The starting design, an 89-residue minibinder, sat against a GyrI-like domain-containing protein from Bacillales.

Target: MNMKVDTLPNYRLSYVRQIGPYGPGNIQAMETLKKWAEQNHLLGESAIILGIPQDNPETTLPENCRYDACIVISNEYQIDHSIRETKRI

Starting design: MKFNREFVKRHLKSFMESFERGPDDEIIIIVPSEKSPIAYALIADFDPDDEEELEKVLDKVEELFDKMLEEYGEEDDLKIGIEYNLRKR

Predicted complex (target, then binder):
Amino acid sequence: MNMKVDTLPNYRLSYVRQIGPYGPGNIQAMETLKKWAEQNHLLGESAIILGIPQDNPETTLPENCRYDACIVISNEYQIDHSIRETKRI
Amino acid sequence: MKFNREFVKRHLKSFMESFERGPDDEIIIIVPSEKSPIAYALIADFDPDDEEELEKVLDKVEELFDKMLEEYGEEDDLKIGIEYNLRKR
Repeated sequence: MNMKVDTLPNYRLSYVRQIGPYGPGNIQAMETLKKWAEQNHLLGESAIILGIPQDNPETTLPENCRYDACIVISNEYQIDHSIRETKRI
Repeated sequence: MKFNREFVKRHLKSFMESFERGPDDEIIIIVPSEKSPIAYALIADFDPDDEEELEKVLDKVEELFDKMLEEYGEEDDLKIGIEYNLRKR
């Protein structure tokens, strides 16, 4: 096992958000993201996909927990209005 | 966000099961903050079914979380994300 620490710059992200208890819904959100990314030709040699739980389950009611399934997009990418918000991490 | 070791472990295992990764693929665990211009990244090629390796990874993730909290964040601003890069060759 090898471990190293690095720093990452800010990403521009397109994402699918699931709201509700962490678990099977997170998996579904990731599958939805992957399908959207494939349809928009974003699953190439350099695709970066992230899973980010936004809320601490110890202090957030399960029905309010937010999970974001994300893909990194370029600053020049034109977002499809049918599917995703952008944010920076 | 207080570091929740059991949640992070569960999130790691769930995320890694969502991808058909090889045993040598690197996993990137991200500790971002909305207050920081950067995120820490732990880059590791560990086996999530090897509990000794998993616990060492979690120890390092907690260390990075504590550093980010000390330097940049209020507890509620910190997150743990996991990244998969499709360019693993």

The binder's second strand paired with the target's N-terminal strand, and its third with target I49 and G51. Its first helix and the following loop lay over target Y22, M30 and P53, while its second helix covered target M1 and V5. Every structure and outcome here was computed, and none was measured. Below, mutated positions belong to the binder and the residues they touch belong to the target.

The first mutant changed S to N at position 18 and R to M at position 21. S18 had made a backbone hydrogen bond with K34; R21 had no steady contact. The predicted effect on binding was favorable, and this became the incumbent. N18 only grazed I27 and M30, and M21 stayed clear. New packing by binder K60 on target V5 and binder L86 on target I49 may have helped.

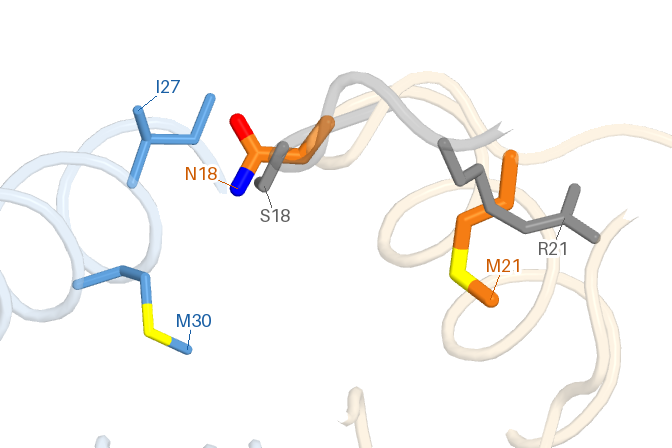
S to N at position 18 and R to M at position 21 with target I27 and M30; old side chains are gray, new ones orange and target residues blue. Here and below, any dashes link polar atoms that lie close in one sampled model; some don't hold up in repeat predictions, and the text doesn't count them.

Next came F to R at position 7 and A to R at position 44. F7 had packed on Y22, P53 and P57, while A44 brushed N2 and M3. In predicted binding, this was a step backward from the incumbent. The pose shifted, and R7 gained a hydrogen bond to N56 and a salt bridge with E58 but left Y22 and P53. Exposed polar contacts may have been poor compensation for ring packing.

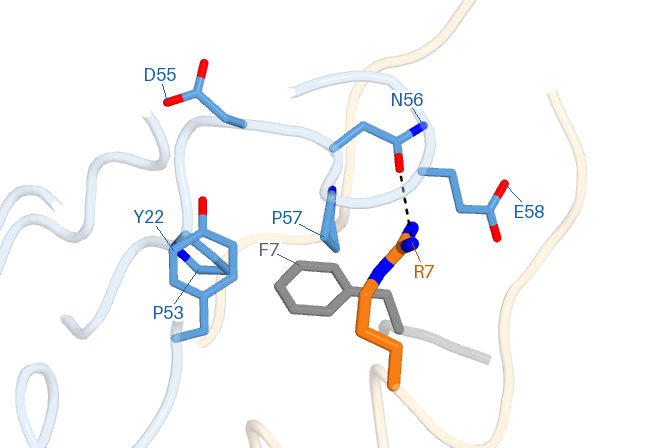
F to R at position 7, with target Y22, P53, N56, P57 and E58.

Another mutant combined F to M at position 19, I to L at position 38 and I to Y at position 80. The old residues had packed on M30, packed on T7 and skimmed G51 to P53, respectively. The bottom line was poorer predicted binding. L38 kept T7, but M19 exchanged M30 for K34 and Y80 lost touch, probably thinning the hydrophobic contact.

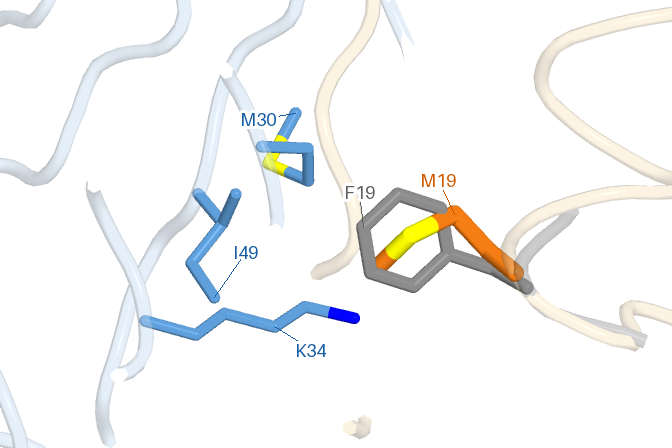
F to M at position 19, with target M30, K34 and I49.

L to Q at position 64 came with L to I at position 86. L64 had packed on V5; L86 had paired with A47 and packed on it and I49. This mutant likely ranked below the incumbent as a binder. Both replacements kept those contacts, leaving the cause unclear, though polar glutamine is a less natural partner for valine.

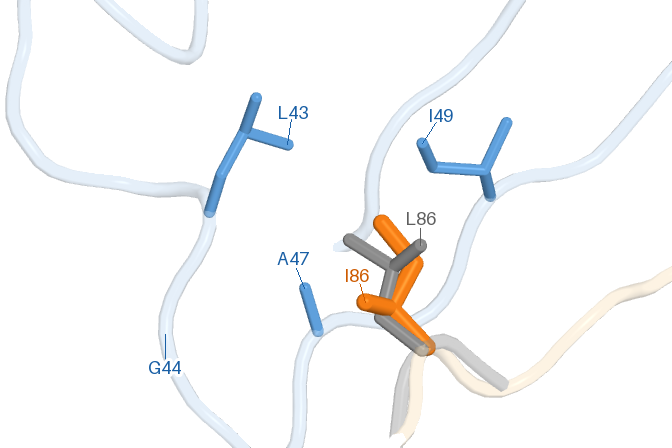
L to I at position 86, with target A47 and I49.

The next mutations were F to S at position 15, I to M at position 30 and K to L at position 60. F15 had packed on G51 and K60 on V5, while I30 grazed L8, L50 and I89. Predicted affinity stood below the incumbent's. Binder M30 reached L8, Y11 and L50, and L60 kept V5, but S15 touched nothing steadily. Glycine leaves room for a ring, which serine presumably could not fill.

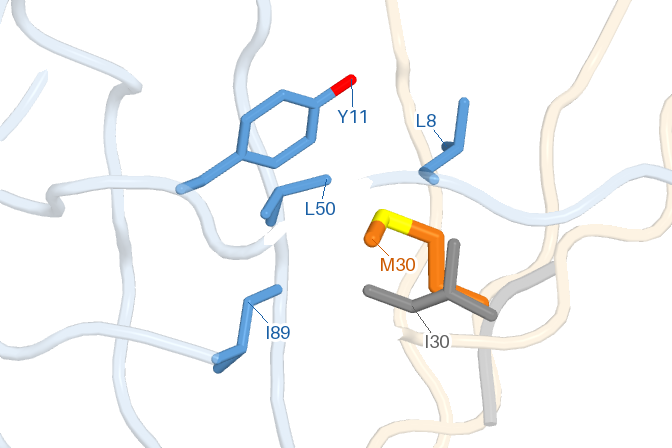
I to M at position 30, with target L8, Y11, L50 and I89.

I to M at position 30 was also tried with G to Y at position 81 and E to Y at position 83. I30 and G81 had made only glancing contacts; E83 had hydrogen-bonded to Y11 and packed on it, I48 and L50. The computed effect on binding was strongly unfavorable. The methionine packed on L8 and I89, Y81 on I52, and Y83 on I48 and L50 without Y11. The added bulk may have crowded the paired strands.

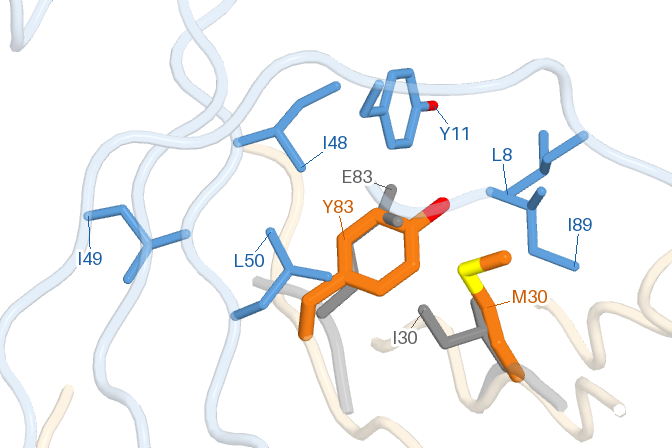
E to Y at position 83 and I to M at position 30, with target L8, Y11, I48, L50 and I89.

F to W at position 7 accompanied A to V at position 41. F7 had covered Y22, P53 and P57; A41 had paired with D6 and packed on L8. In modelled binding, this was a long step backward. W7 kept the same partners, whereas V41 touched M3 and lost the backbone pairing, making a disturbed strand the likelier cause.

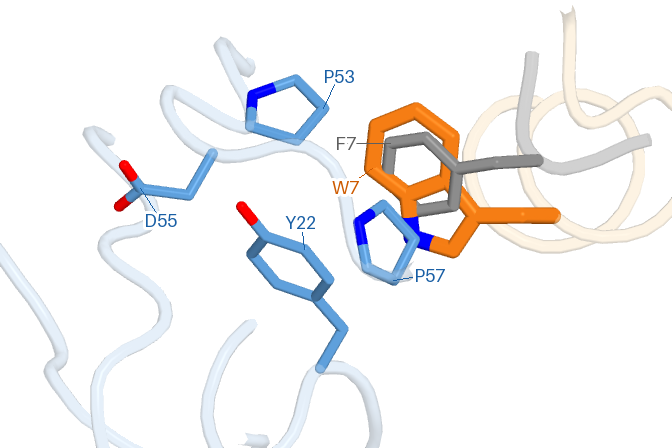
F to W at position 7, with target Y22, P53 and P57.

Hydroxyl groups changed in F to Y at position 15 and Y to F at position 40, where the old rings had packed on G51 and T7, respectively. The upshot was poorer expected binding. Both contacts survived, and Y15 added a hydrogen bond to the I49 backbone. Burying its hydroxyl may have cost more than that bond returned.

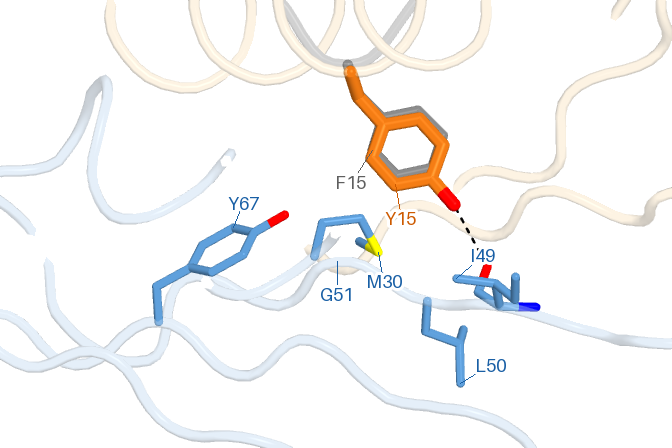
F to Y at position 15, with target M30, I49 and G51.

The following mutant had A to I at position 44 and K to Y at position 79. A44 had brushed N2 and M3, and K79 had packed on I52 and Q54. It likely ranked far below the incumbent. No reliable pose emerged, so the cause remained unknown.

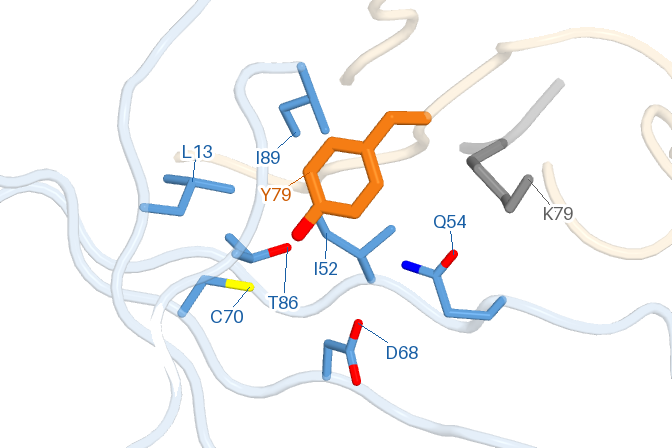
K to Y at position 79, laid onto the earlier design's pose, with target I52, Q54 and D68.

F to W at position 15 joined E to W at position 53 and L to R at position 86. These positions had contacted G51, M1, and A47 with I49, respectively. Computed affinity stood far below the incumbent's. W15 spread across M30 and I49 to G51, and W53 kept M1, but R86 lost both packing and backbone pairing. Fraying of that strand could have outweighed the larger ring's contacts.

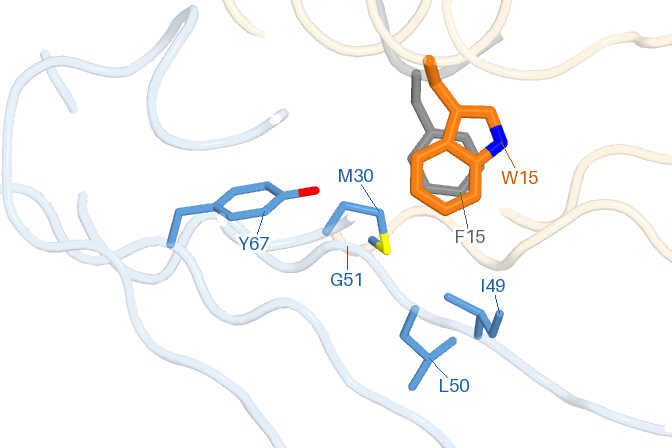
F to W at position 15, with target M30, I49, L50 and G51.

F to Y at position 15 returned with E to P at position 53 and V to A at position 57. The originals had packed on G51, M1 and M3, respectively. The predicted effect on binding was severely unfavorable. The complex could not be placed with confidence, although proline may have disrupted the binder's second helix.

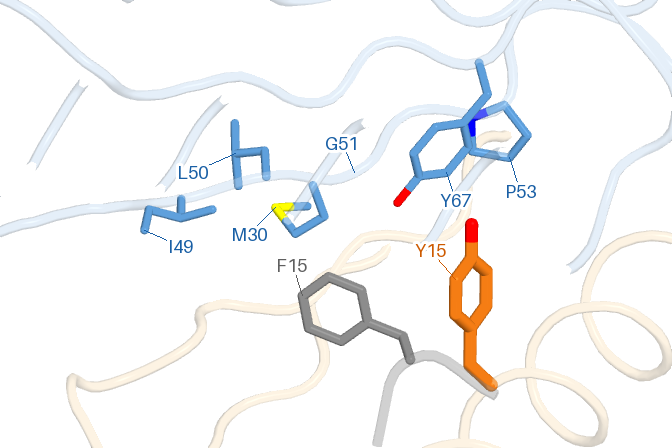
F to Y at position 15, with target M30, I49, G51 and P53.

Then came S to T at position 14, I to L at position 80 and G to I at position 81. S14 had no steady partner, and the other two had skimmed the stretch from G51 to P53. In predicted binding, this was a large improvement, and it became the incumbent. T14 packed on I27, L80 on P53, and I81 on L50 and I52. The pose shifted: binder F15 added target M30 and I49, and the second strand slid by two residues, pairing binder A39 with target D6. Fuller hydrophobic packing probably contributed, and isoleucine suits a strand better than glycine, but no mutation was tested alone.

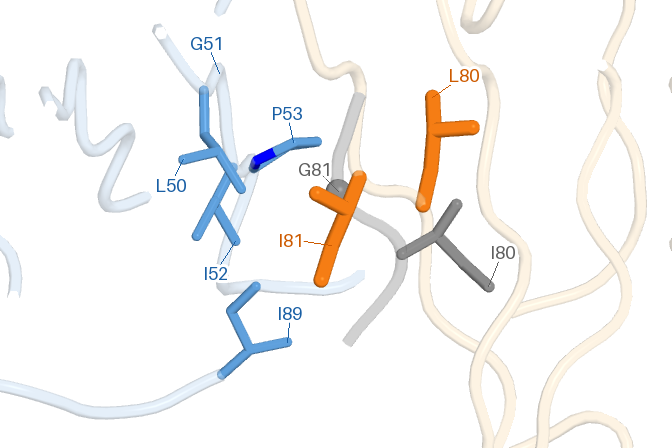
G to I at position 81 and I to L at position 80, with target L50, I52 and P53.

On that background, E to L at position 83 was combined with L to I at position 86. E83 had packed on I48 and L50, and L86 had paired with A47. The bottom line was much poorer predicted binding. L83 kept its partners, but the pose moved and I86 lost the pairing, suggesting a loosened strand end.

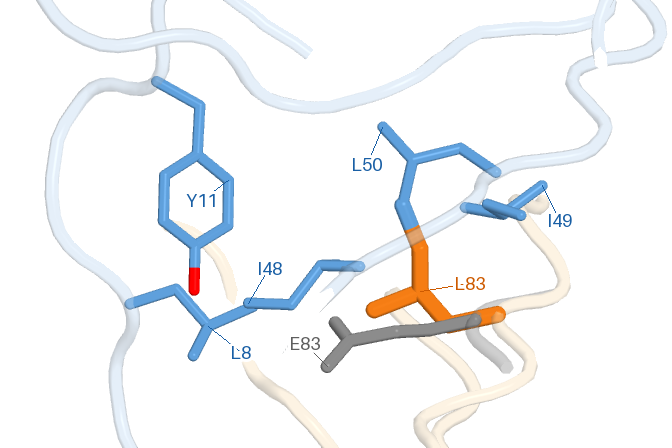
E to L at position 83, with target I48 and L50.

The same two residues, with the same contacts, were then changed by E to A at position 83 and L to K at position 86. This mutant likely ranked alongside the incumbent, which was retained. A83 touched only L50, while K86 kept the A47 pairing and hydrogen-bonded to the G44 backbone. Here the pairing seemed to matter more than a hydrophobic side chain.

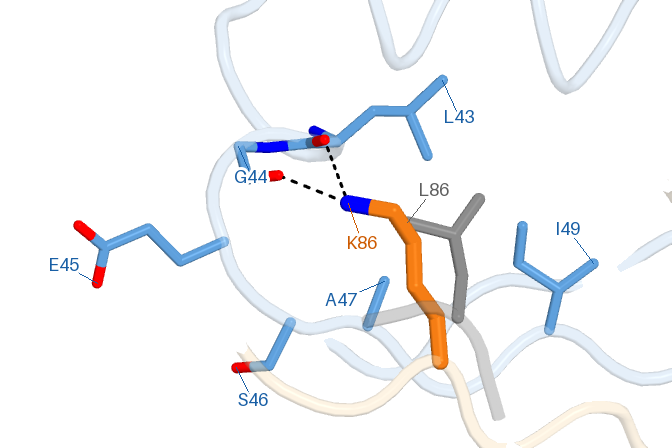
L to K at position 86, with target G44 and A47.

H to Q at position 11 came with E to S at position 34. H11 had packed on Y22, P53 and Y67 and hydrogen-bonded to N26; E34 had no steady contact. Expected affinity stood level with the incumbent's, and neither mutation was kept. S34 stayed clear, and Q11 retained N26 and P53, which apparently sufficed.

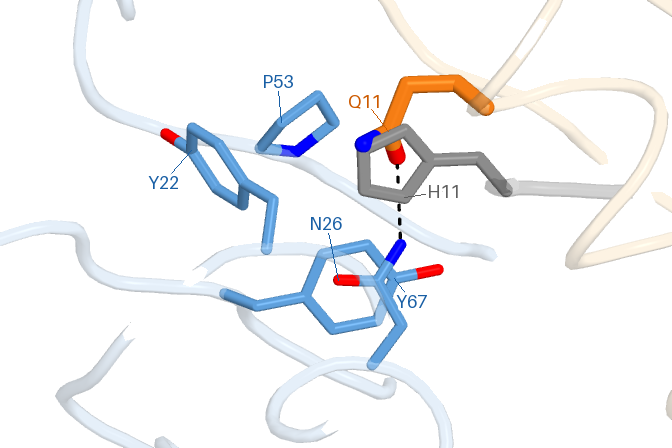
H to Q at position 11, with target Y22, N26, P53 and Y67.

H to F at position 11, in that same site, accompanied R to Y at position 87, where arginine had grazed E45 and S46. The modelled effect on binding was strongly unfavorable. F11 kept the packing but could not hydrogen-bond to N26. Y87 lost touch, and binder K88 came away from target G44 and E45, so either mutation could have been responsible.

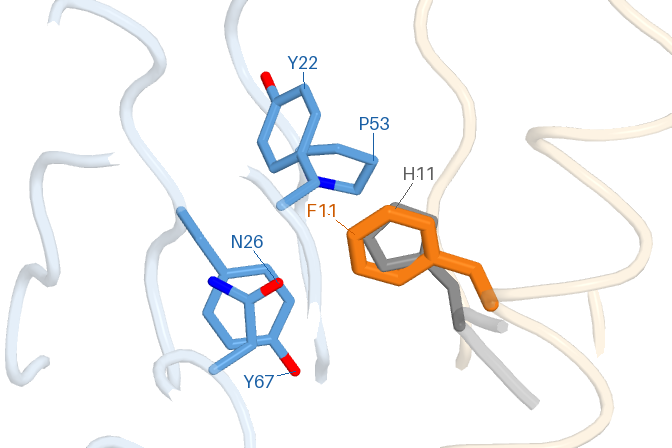
H to F at position 11, with target Y22, N26, P53 and Y67.

Another mutant carried I to D at position 30 and V to G at position 57. I30 had brushed L8, and V57 had packed on M1. In predicted binding, it was a major step backward. D30 had no steady partner, G57 hardly reached M1 and M3, and the pose shifted. Aspartate in a strand and glycine in a helix may both have weakened the fold.

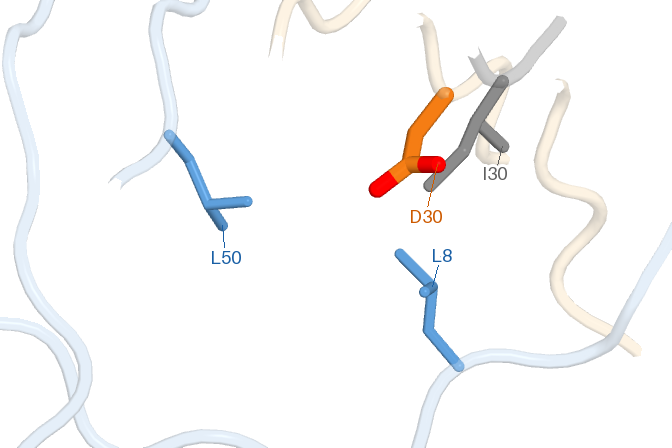
I to D at position 30, with target L8 and L50.

F to G at position 7 was paired with A to I at position 39. F7 had covered Y22, P53 and P57; A39 had paired with D6 and packed on L8. The upshot was much poorer computed binding. I39 packed on L8, N10 and I89, and the strand returned to its original register. G7 touched nothing steadily, and the missing ring was the likelier cost.

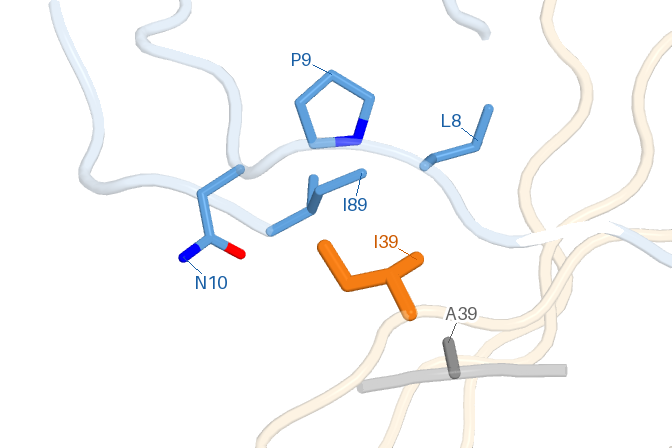
A to I at position 39, with the old binder laid onto the new pose and target L8, N10 and I89.

I to V at position 29, A to S at position 39 and E to A at position 83 were tried together. I29 had no steady partner, A39 had met D6 and L8, and E83 had packed on I48 and L50. This mutant likely ranked alongside the incumbent, which stayed. V29 remained clear, A83 kept L50, and S39 paired with L8 in the original register, suggesting that either register could serve.

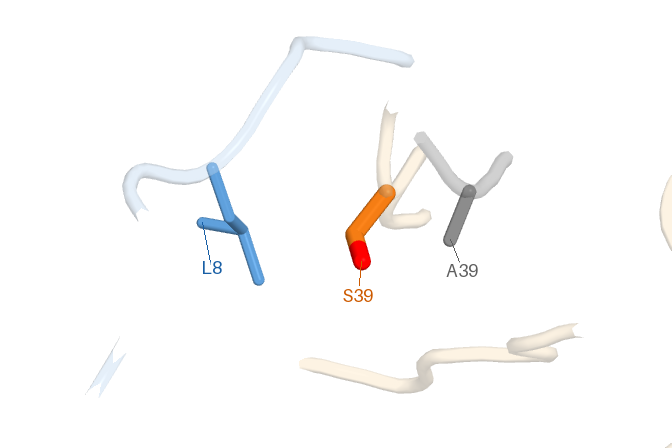
A to S at position 39, with the old binder laid onto the new pose and target L8.

The best design carried N18, M21, T14, L80 and I81. It had a confidently modelled interface and was predicted to bind far better than the start.

Final design: MKFNREFVKRHLKTFMENFEMGPDDEIIIIVPSEKSPIAYALIADFDPDDEEELEKVLDKVEELFDKMLEEYGEEDDLKLIIEYNLRKR

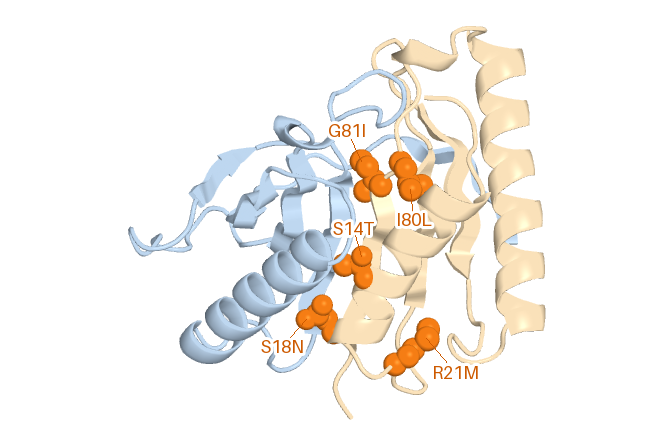
The final complex, with the target pale blue, the binder pale orange and side chains that differ from the start as orange spheres.

The predictions favored a binder that paired with two target strands, the N-terminal one and the stretch from A47 to G51, and packed hydrophobic side chains beside them. Every mutant combined mutations, so individual preferences remain inferences. On the binder, the favored set was phenylalanine at 7 against target Y22, P53 and P57, phenylalanine at 15 and 19 over target M30 and I49, threonine at 14 against target I27, and aliphatic residues at 80 and 81 on target L50, I52 and P53. Position 11 appeared to need a polar partner for target N26. Alanine was tolerated at 83, and lysine at 86 with the backbone pairing intact. The predictions argued against removing the ring at 7 or 15, branching at 41 or 86, bulky hydrophobic residues at 83, and proline or glycine in the second helix. Extra contacts generally failed to compensate where strand pairing was lost.